Student: The target is a bacterial FMN-binding protein.

Target sequence: MVSSTAEAQGRKSSQYSDGVYTATGEYGGQPSPITVKATLTDGVITALTITPHAYVPESLELQWRFAAAVPTVVIGKPIDQVKVGKLAGSSGTPKGFNDAIEQIKRQAARKG

Starting minibinder sequence: ESEELRRAKAARTLDDLRRFAKEYSYGDFFWDFVAANGGSLDFEPIKAYLIERVREFDADEAEQ

Here is the predicted structure of the unmutated complex.
Amino acid sequence: MVSSTAEAQGRKSSQYSDGVYTATGEYGGQPSPITVKATLTDGVITALTITPHAYVPESLELQWRFAAAVPTVVIGKPIDQVKVGKLAGSSGTPKGFNDAIEQIKRQAARKG
Amino acid sequence: ESEELRRAKAARTLDDLRRFAKEYSYGDFFWDFVAANGGSLDFEPIKAYLIERVREFDADEAEQ
Repeated sequence: MVSSTAEAQGRKSSQYSDGVYTATGEYGGQPSPITVKATLTDGVITALTITPHAYVPESLELQWRFAAAVPTVVIGKPIDQVKVGKLAGSSGTPKGFNDAIEQIKRQAARKG
Repeated sequence: ESEELRRAKAARTLDDLRRFAKEYSYGDFFWDFVAANGGSLDFEPIKAYLIERVREFDADEAEQ
């Protein structure tokens, strides 16, 4: 009898540990990285905060527009299903966001 | 060749590049490049940069 209620099926079925994770993503080698802070619960993103790092006012405005738009398309999704394309006037910033998401997945991954 | 790539290649003025970046959502790339080059608005370098970003985007879409 190896099955124990402690290994209760379903409780730890997510391949990601619950927690708050932070990563900074980059795109194209330019000086506008973006920092993503995500809360994972059962592999689902339940909270998201974006920190823009652009220096130029025009780039910063675009990054803030991205930061305002991206939660509505990401929160509530399994992190494995998150891939953001062009959004809020930006096509590079989403690449940085997706790069940060991949880093967060690696940080949160349970050891097999 | 994607429509975006055709439009980027067809740009002949800085205003063309600015309109392109706005219409096709390459504004962040446009201004990030300008910032990386000290604020200079140089047509040829910006055009070359945006064309490469479009090629990368097209390649990523082809992988979907």

All structures and binding outcomes here are computed predictions, not laboratory measurements. How does E4D/F29M/D32A fare?

Tutor: Computed binding goes down sharply. In the starting binder, Glu4 on helix 1 forms a salt bridge with target Lys86. On helix 3, Phe29 rests against target Tyr27, Ser91 and Gly92, while Asp32 hydrogen-bonds to target Tyr27, Ser32 and Ser59. The candidate cannot be placed reliably, so its own contacts are unknown.

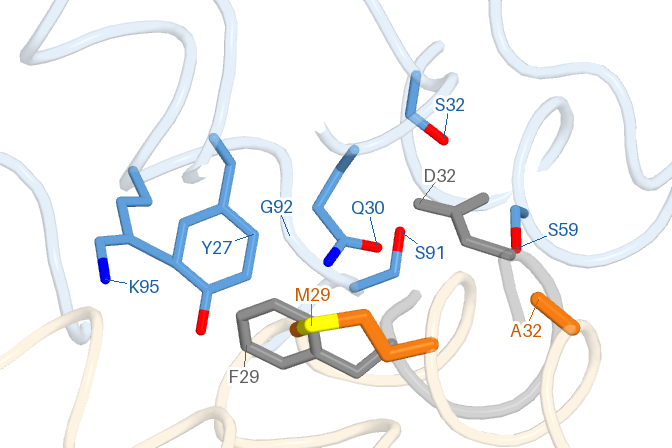
F29M/D32A is shown near target Tyr27, Ser32 and Ser59, with old side chains gray, new ones orange and target residues blue. Here and below, any dashes link polar atoms that lie close in one sampled model; only those that persist from model to model count as bonds in the text.

Student: What about F33K/Y49R/F57H?

Tutor: It is expected to hurt badly. Binder Phe33 and Tyr49 graze target Gln30, and Phe57, on helix 4, lies against target Lys86. Replacing these aromatics with charged or polar groups might disturb the binder's own packing, but there is no dependable complex to inspect.

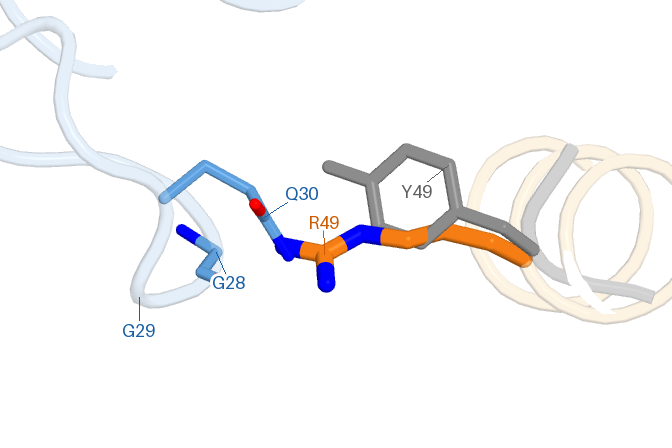
Y49R is overlaid on the earlier pose beside target Gly28, Gly29 and Gln30.

Student: And F29H/W31N/D32W?

Tutor: Computed binding goes down, and the placement is uncertain. All three sit on binder helix 3, where Trp31 leans on target Glu58. Two large aromatics become more polar, while a bulky ring replaces a small hydrogen-bonding acid. Any of these could be responsible.

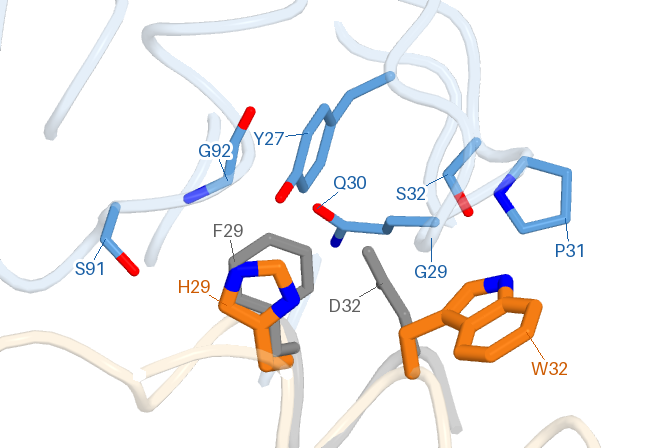
F29H/D32W appears with target Tyr27, Gln30, Ser32 and Ser91.

Student: What does F29M/D32A/F57V do?

Tutor: It is expected to hurt, and no clear binding arrangement emerges. Like the first candidate, it removes the binder's Phe29 ring and Asp32 carboxylate. The loss is smaller here, which could reflect keeping Glu4 or adding Val57.

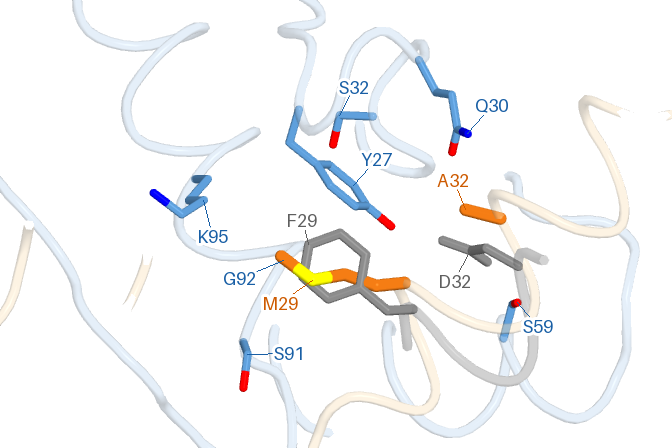
F29M/D32A is drawn among target Tyr27, Ser32, Ser59 and Gly92.

Student: How about Y26N/D28Q/F29H?

Tutor: Computed binding falls steeply, with no trustworthy placement. Binder Tyr26 normally lies against target Lys86 and Ser91. Its neighbor Asp28 hydrogen-bonds to the target's Ser90 and Thr93 side chains and the backbone from Ser91 to Thr93. A target helix begins there, and exposed backbone NH groups at such sites generally suit a carboxylate. Longer, neutral glutamine may fit poorly, though it is not tested alone.

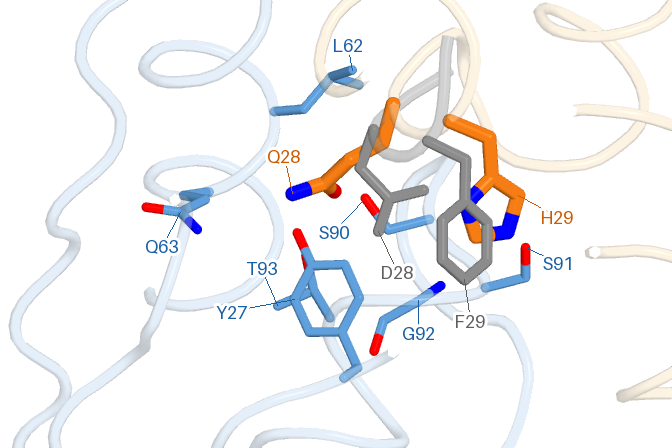
D28Q/F29H is laid onto the earlier pose near target Ser90, Ser91, Gly92 and Thr93.

Student: What happens with D28N/A35L?

Tutor: This pair is expected to hurt, so the starting design still stands. Asparagine keeps roughly the shape of binder Asp28 but loses its charge, and leucine adds bulk where Ala35 meets target Val56. Either could matter, and the new geometry is unresolved.

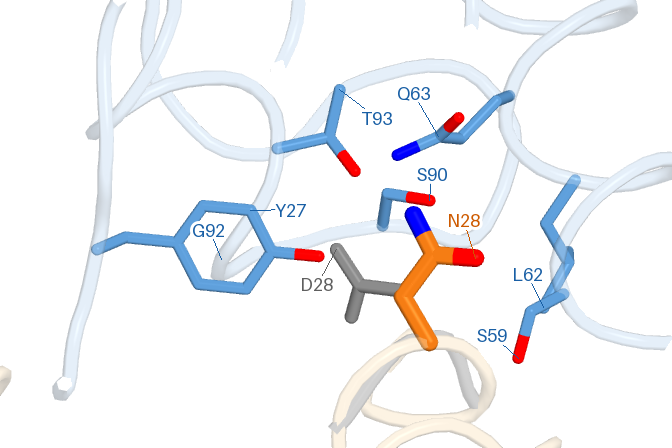
D28N is superimposed on the earlier pose beside target Ser90, Gly92 and Thr93.

Student: And F57V alone?

Tutor: Computed binding goes up greatly, making this the best design so far. Binder Phe57 presses against target Lys86, whereas Val57 only brushes Lys86 and Ser91. The contacts alone do not explain the gain; perhaps the smaller side chain lets the rest of the binder settle more comfortably.

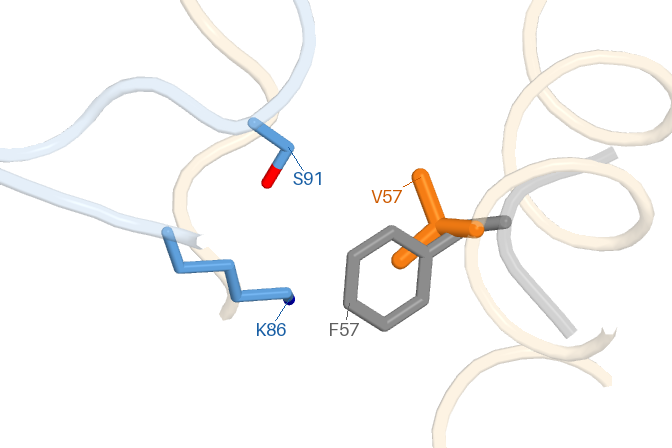
F57V is shown next to target Lys86 and Ser91.

Student: With Val57 carried forward, what does R53Y do?

Tutor: It is expected to hurt severely, leaving the binder without a reliable position. Arg53, on binder helix 4, only skims target Gly28, which hardly explains so large a loss. A rigid ring may crowd that loop, or the binder may need arginine's charge.

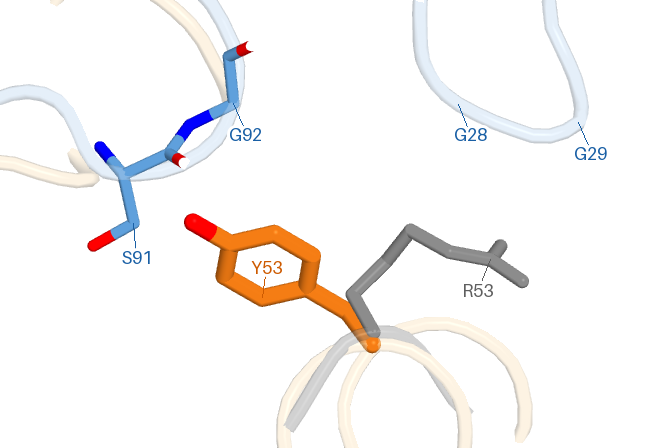
R53Y is overlaid on the earlier pose near target Gly28, Gly29, Ser91 and Gly92.

Student: What about E63A?

Tutor: Computed binding is essentially unchanged, and the replacement is not kept. Glu63, near the end of binder helix 4, forms a salt bridge with target Lys83, while alanine makes no lasting contact. That bridge seems dispensable, as ion pairs exposed to water often are.

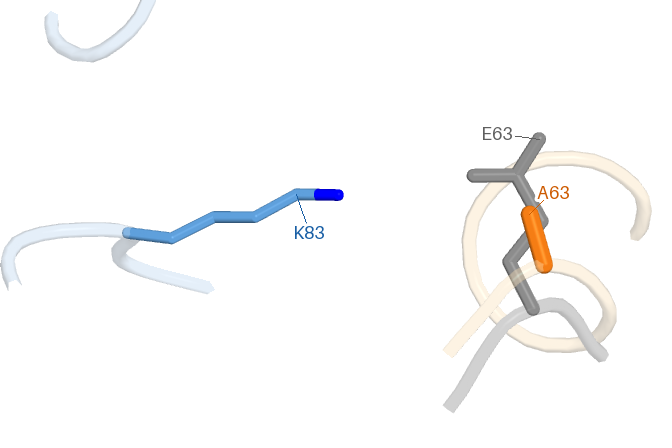
E63A appears beside target Lys83.

Student: How does D28I/F29N fare?

Tutor: Computed binding drops heavily, and no convincing complex forms in the prediction. Isoleucine's side chain cannot reproduce the hydrogen bonds from binder Asp28 to target Gly92 and Thr93. Asparagine lacks the broad face that Phe29 presents to target Tyr27, Gly28, Ser91 and Gly92. Both losses may contribute.

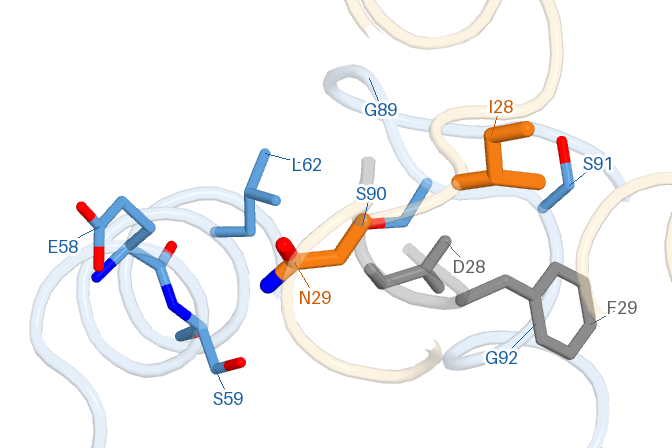
D28I/F29N is laid onto the earlier pose near target Ser59, Ser90, Ser91 and Gly92.

Student: And Y26D?

Tutor: It is expected to hurt a great deal. Tyr26, at the start of binder helix 3, lies against target Lys86 and Ser91. An acid might seem a natural partner for lysine, but the candidate has no dependable placement, suggesting that the ring's packing matters more than an opposite charge.

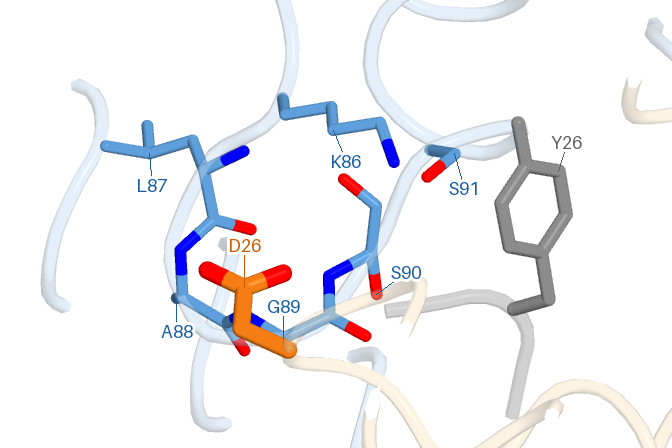
Y26D is superimposed on the earlier pose along target Lys86 through Ser91.

Student: What comes of S25Y/D60Q?

Tutor: Computed binding goes down. In the binder's loop, Tyr25 keeps serine's backbone hydrogen bonds to target Ser91 and adds contact with Lys86, while the binder's Tyr24 backbone also bonds to Ser91. On helix 4, Gln60 touches target Lys83 but trades Asp60's salt bridge to target Lys95 for a hydrogen bond. The lost charge pairing is a plausible cost.

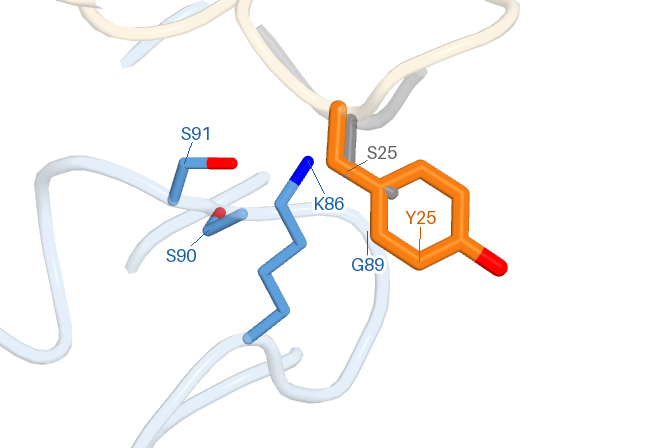
S25Y is drawn with target Lys86, Gly89, Ser90 and Ser91.

Student: And S25Y/E63D?

Tutor: This is expected to help, and becomes the best design so far. Binder Tyr25 again reaches target Lys86, while the shorter Asp63 gives up the salt bridge and merely grazes target Lys83. Neither replacement is isolated, but since both candidates share Tyr25, the contrast points toward D60Q as the earlier liability.

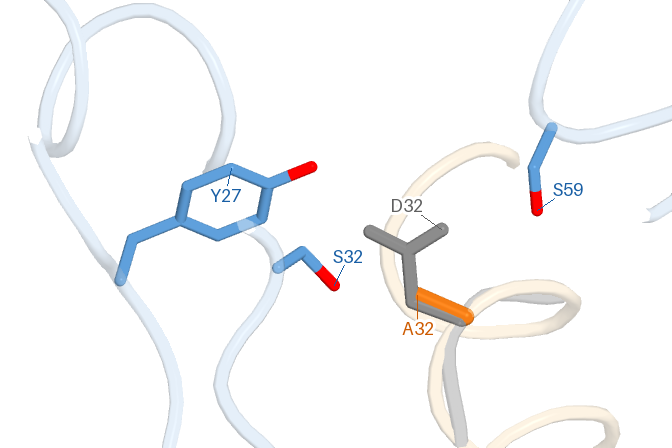
D32A is overlaid on the earlier pose beside target Tyr27, Ser32 and Ser59.

Student: That comparison is against the F57V design, as is D32A, which comes just before S25Y/E63D. How does D32A fare alone?

Tutor: Computed binding goes down sharply, and the placement becomes uncertain. Alanine's methyl group cannot make the hydrogen bonds that binder Asp32 forms with target Tyr27, Ser32 and Ser59. With nothing else changed, this suggests that the cluster of hydroxyls needs a polar partner. S25Y/E63D retains Asp32 and is carried forward.

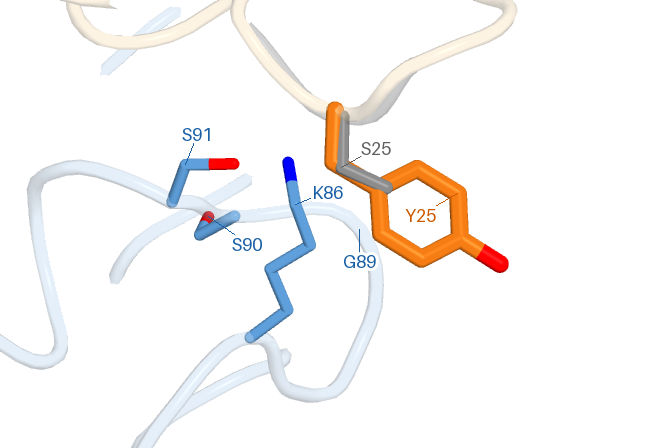
S25Y, from S25Y/E63D, is shown beside target Lys86, Gly89, Ser90 and Ser91.

Student: What does E56A do to that design?

Tutor: It is expected to hurt substantially. Glu56, on binder helix 4, has only glancing contact with target Lys95, and alanine has no steady partner. Elsewhere, binder Phe29 and Tyr49 lose their contacts with target Gly28, and Ala35 leaves target Val56, although Tyr26 gains contact with target Lys86. The acid may help orient the binder through longer-range attraction.

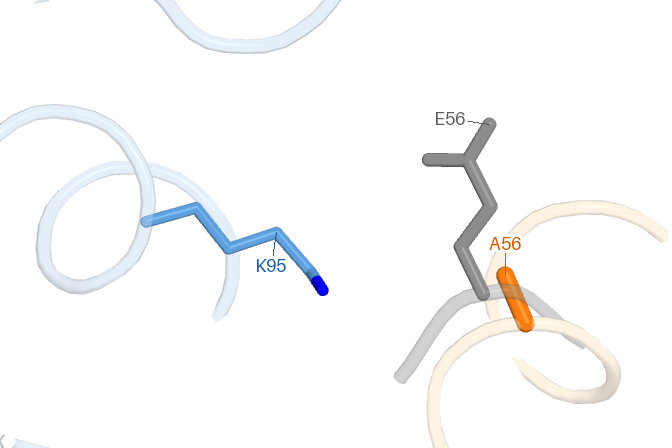
E56A appears next to target Lys95.

Student: How about Y25S/A35G/D63A?

Tutor: Computed binding goes up, and this is now the best design so far. Binder Ser25 lets go of target Lys86 but keeps the backbone bonds to Ser91. Gly35 only brushes target Val56, and Ala63 has no lasting contact. Binder Asp32 gains a backbone hydrogen bond to target Ser59 while losing its bond to Tyr27. This sequence differs from the neutral E63A candidate only by A35G, which points to glycine as the benefit, perhaps by letting helix 3 sit closer.

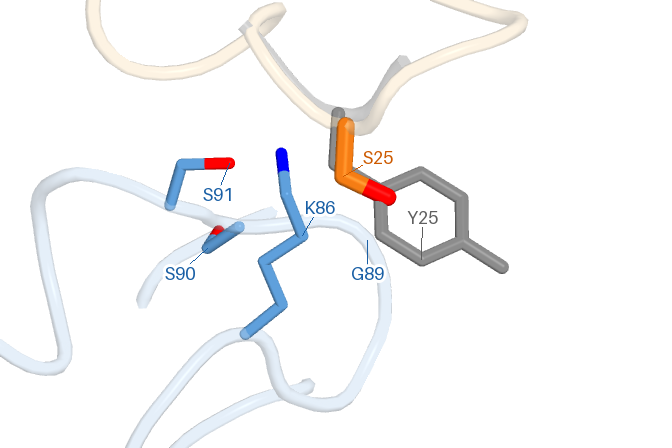
Y25S is drawn near target Lys86, Gly89, Ser90 and Ser91.

Student: From there, what about Y24D/D28L/E61W?

Tutor: Computed binding falls a long way. Binder Leu28 nestles among target Tyr27, Ser59, Gln63, Gly92 and Thr93, but loses aspartate's side-chain hydrogen bonds. The backbone bond from binder position 24 moves from target Lys86 to Ser91, and Trp61 spreads over target Lys83 through Gly85. Binder Phe29 and Tyr49 also lose contacts. The added nonpolar packing apparently cannot make up for what is disrupted.

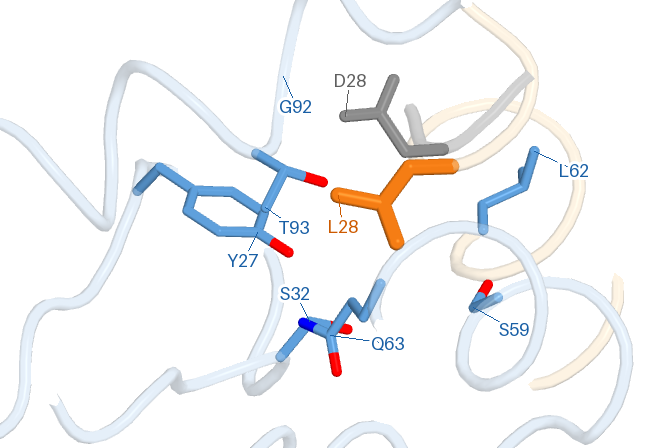
D28L is shown among target Tyr27, Ser59, Gln63, Gly92 and Thr93.

Student: And F29M/Y49F?

Tutor: It is expected to hurt. Binder Met29 still meets target Tyr27, Ser91 and Gly92, but no longer Gly28. Binder Phe49 stays against target Gln30, yet lacks the hydroxyl that bonds to the Gly28 backbone. Binder Asp32 also loses its backbone bond to target Ser59. New contacts with target Lys86 and Gly89 seem not to compensate, though the two replacements cannot be judged separately.

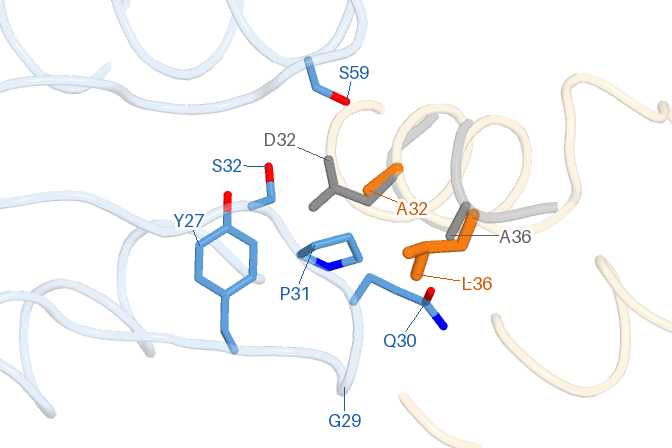
D32A/A36L, from S25N/D32A/A36L, is laid onto the earlier pose near target Gln30, Pro31, Ser32 and Ser59.

Student: What of S25N/D32A/A36L, which comes just before F29M/Y49F and starts from the same design?

Tutor: It is expected to hurt badly, with no reliable placement. Binder Ala32 cannot make side-chain hydrogen bonds to target Ser32 and Ser59, and D32A alone is already costly. Leu36 might also crowd target Gln30 and Pro31, while the effect of Asn25 is unknown. Neither candidate is kept.

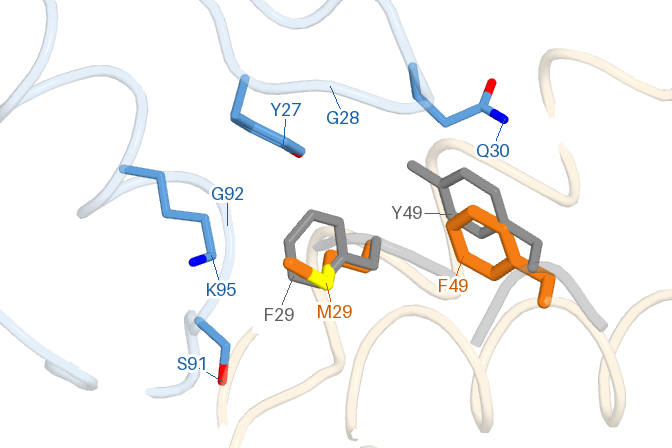
F29M/Y49F appears with target Tyr27, Gly28, Gln30 and Ser91.

Student: Which design is best overall?

Tutor: The Y25S/A35G/D63A candidate, whose net change from the start is A35G/F57V/E63A. Its computed binding is far better than the starting design's, and its interface is predicted with confidence.

Final sequence: ESEELRRAKAARTLDDLRRFAKEYSYGDFFWDFVGANGGSLDFEPIKAYLIERVREVDADEAAQ

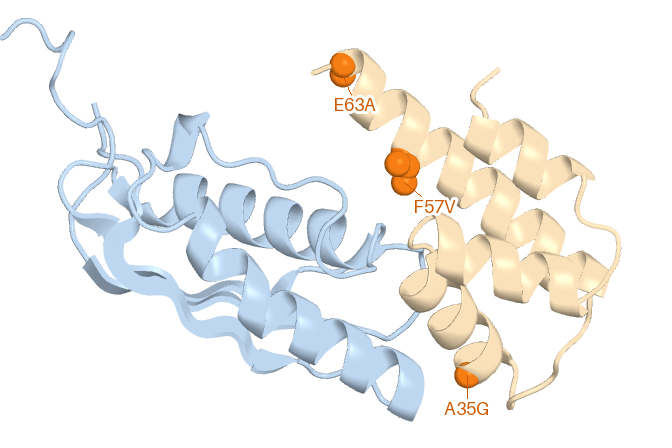
The final complex has the target in pale blue, the binder in pale orange and the side chains that differ from the start as orange spheres.

Student: What does this target want from a binder?

Tutor: The predictions favor short acids at binder positions 28 and 32, one at the start of the target's Gly92 helix and the other facing target Ser32 and Ser59. Around them they favor aromatics at 26, 29 and probably 31 and 49, with the backbone at 25 bonding to target Ser91. Single replacements support Tyr26 and Asp32; the evidence for the other side chains comes from combinations.

They also favor keeping binder Arg53, Glu56 and probably Asp60, with the two acids near target Lys95. Smaller residues do better at two positions, valine at 57 and glycine at 35, while 63 needs no salt bridge. Avoid stripping the central carboxylates, making the aromatics polar, or assuming that a residue with little target contact is free to change.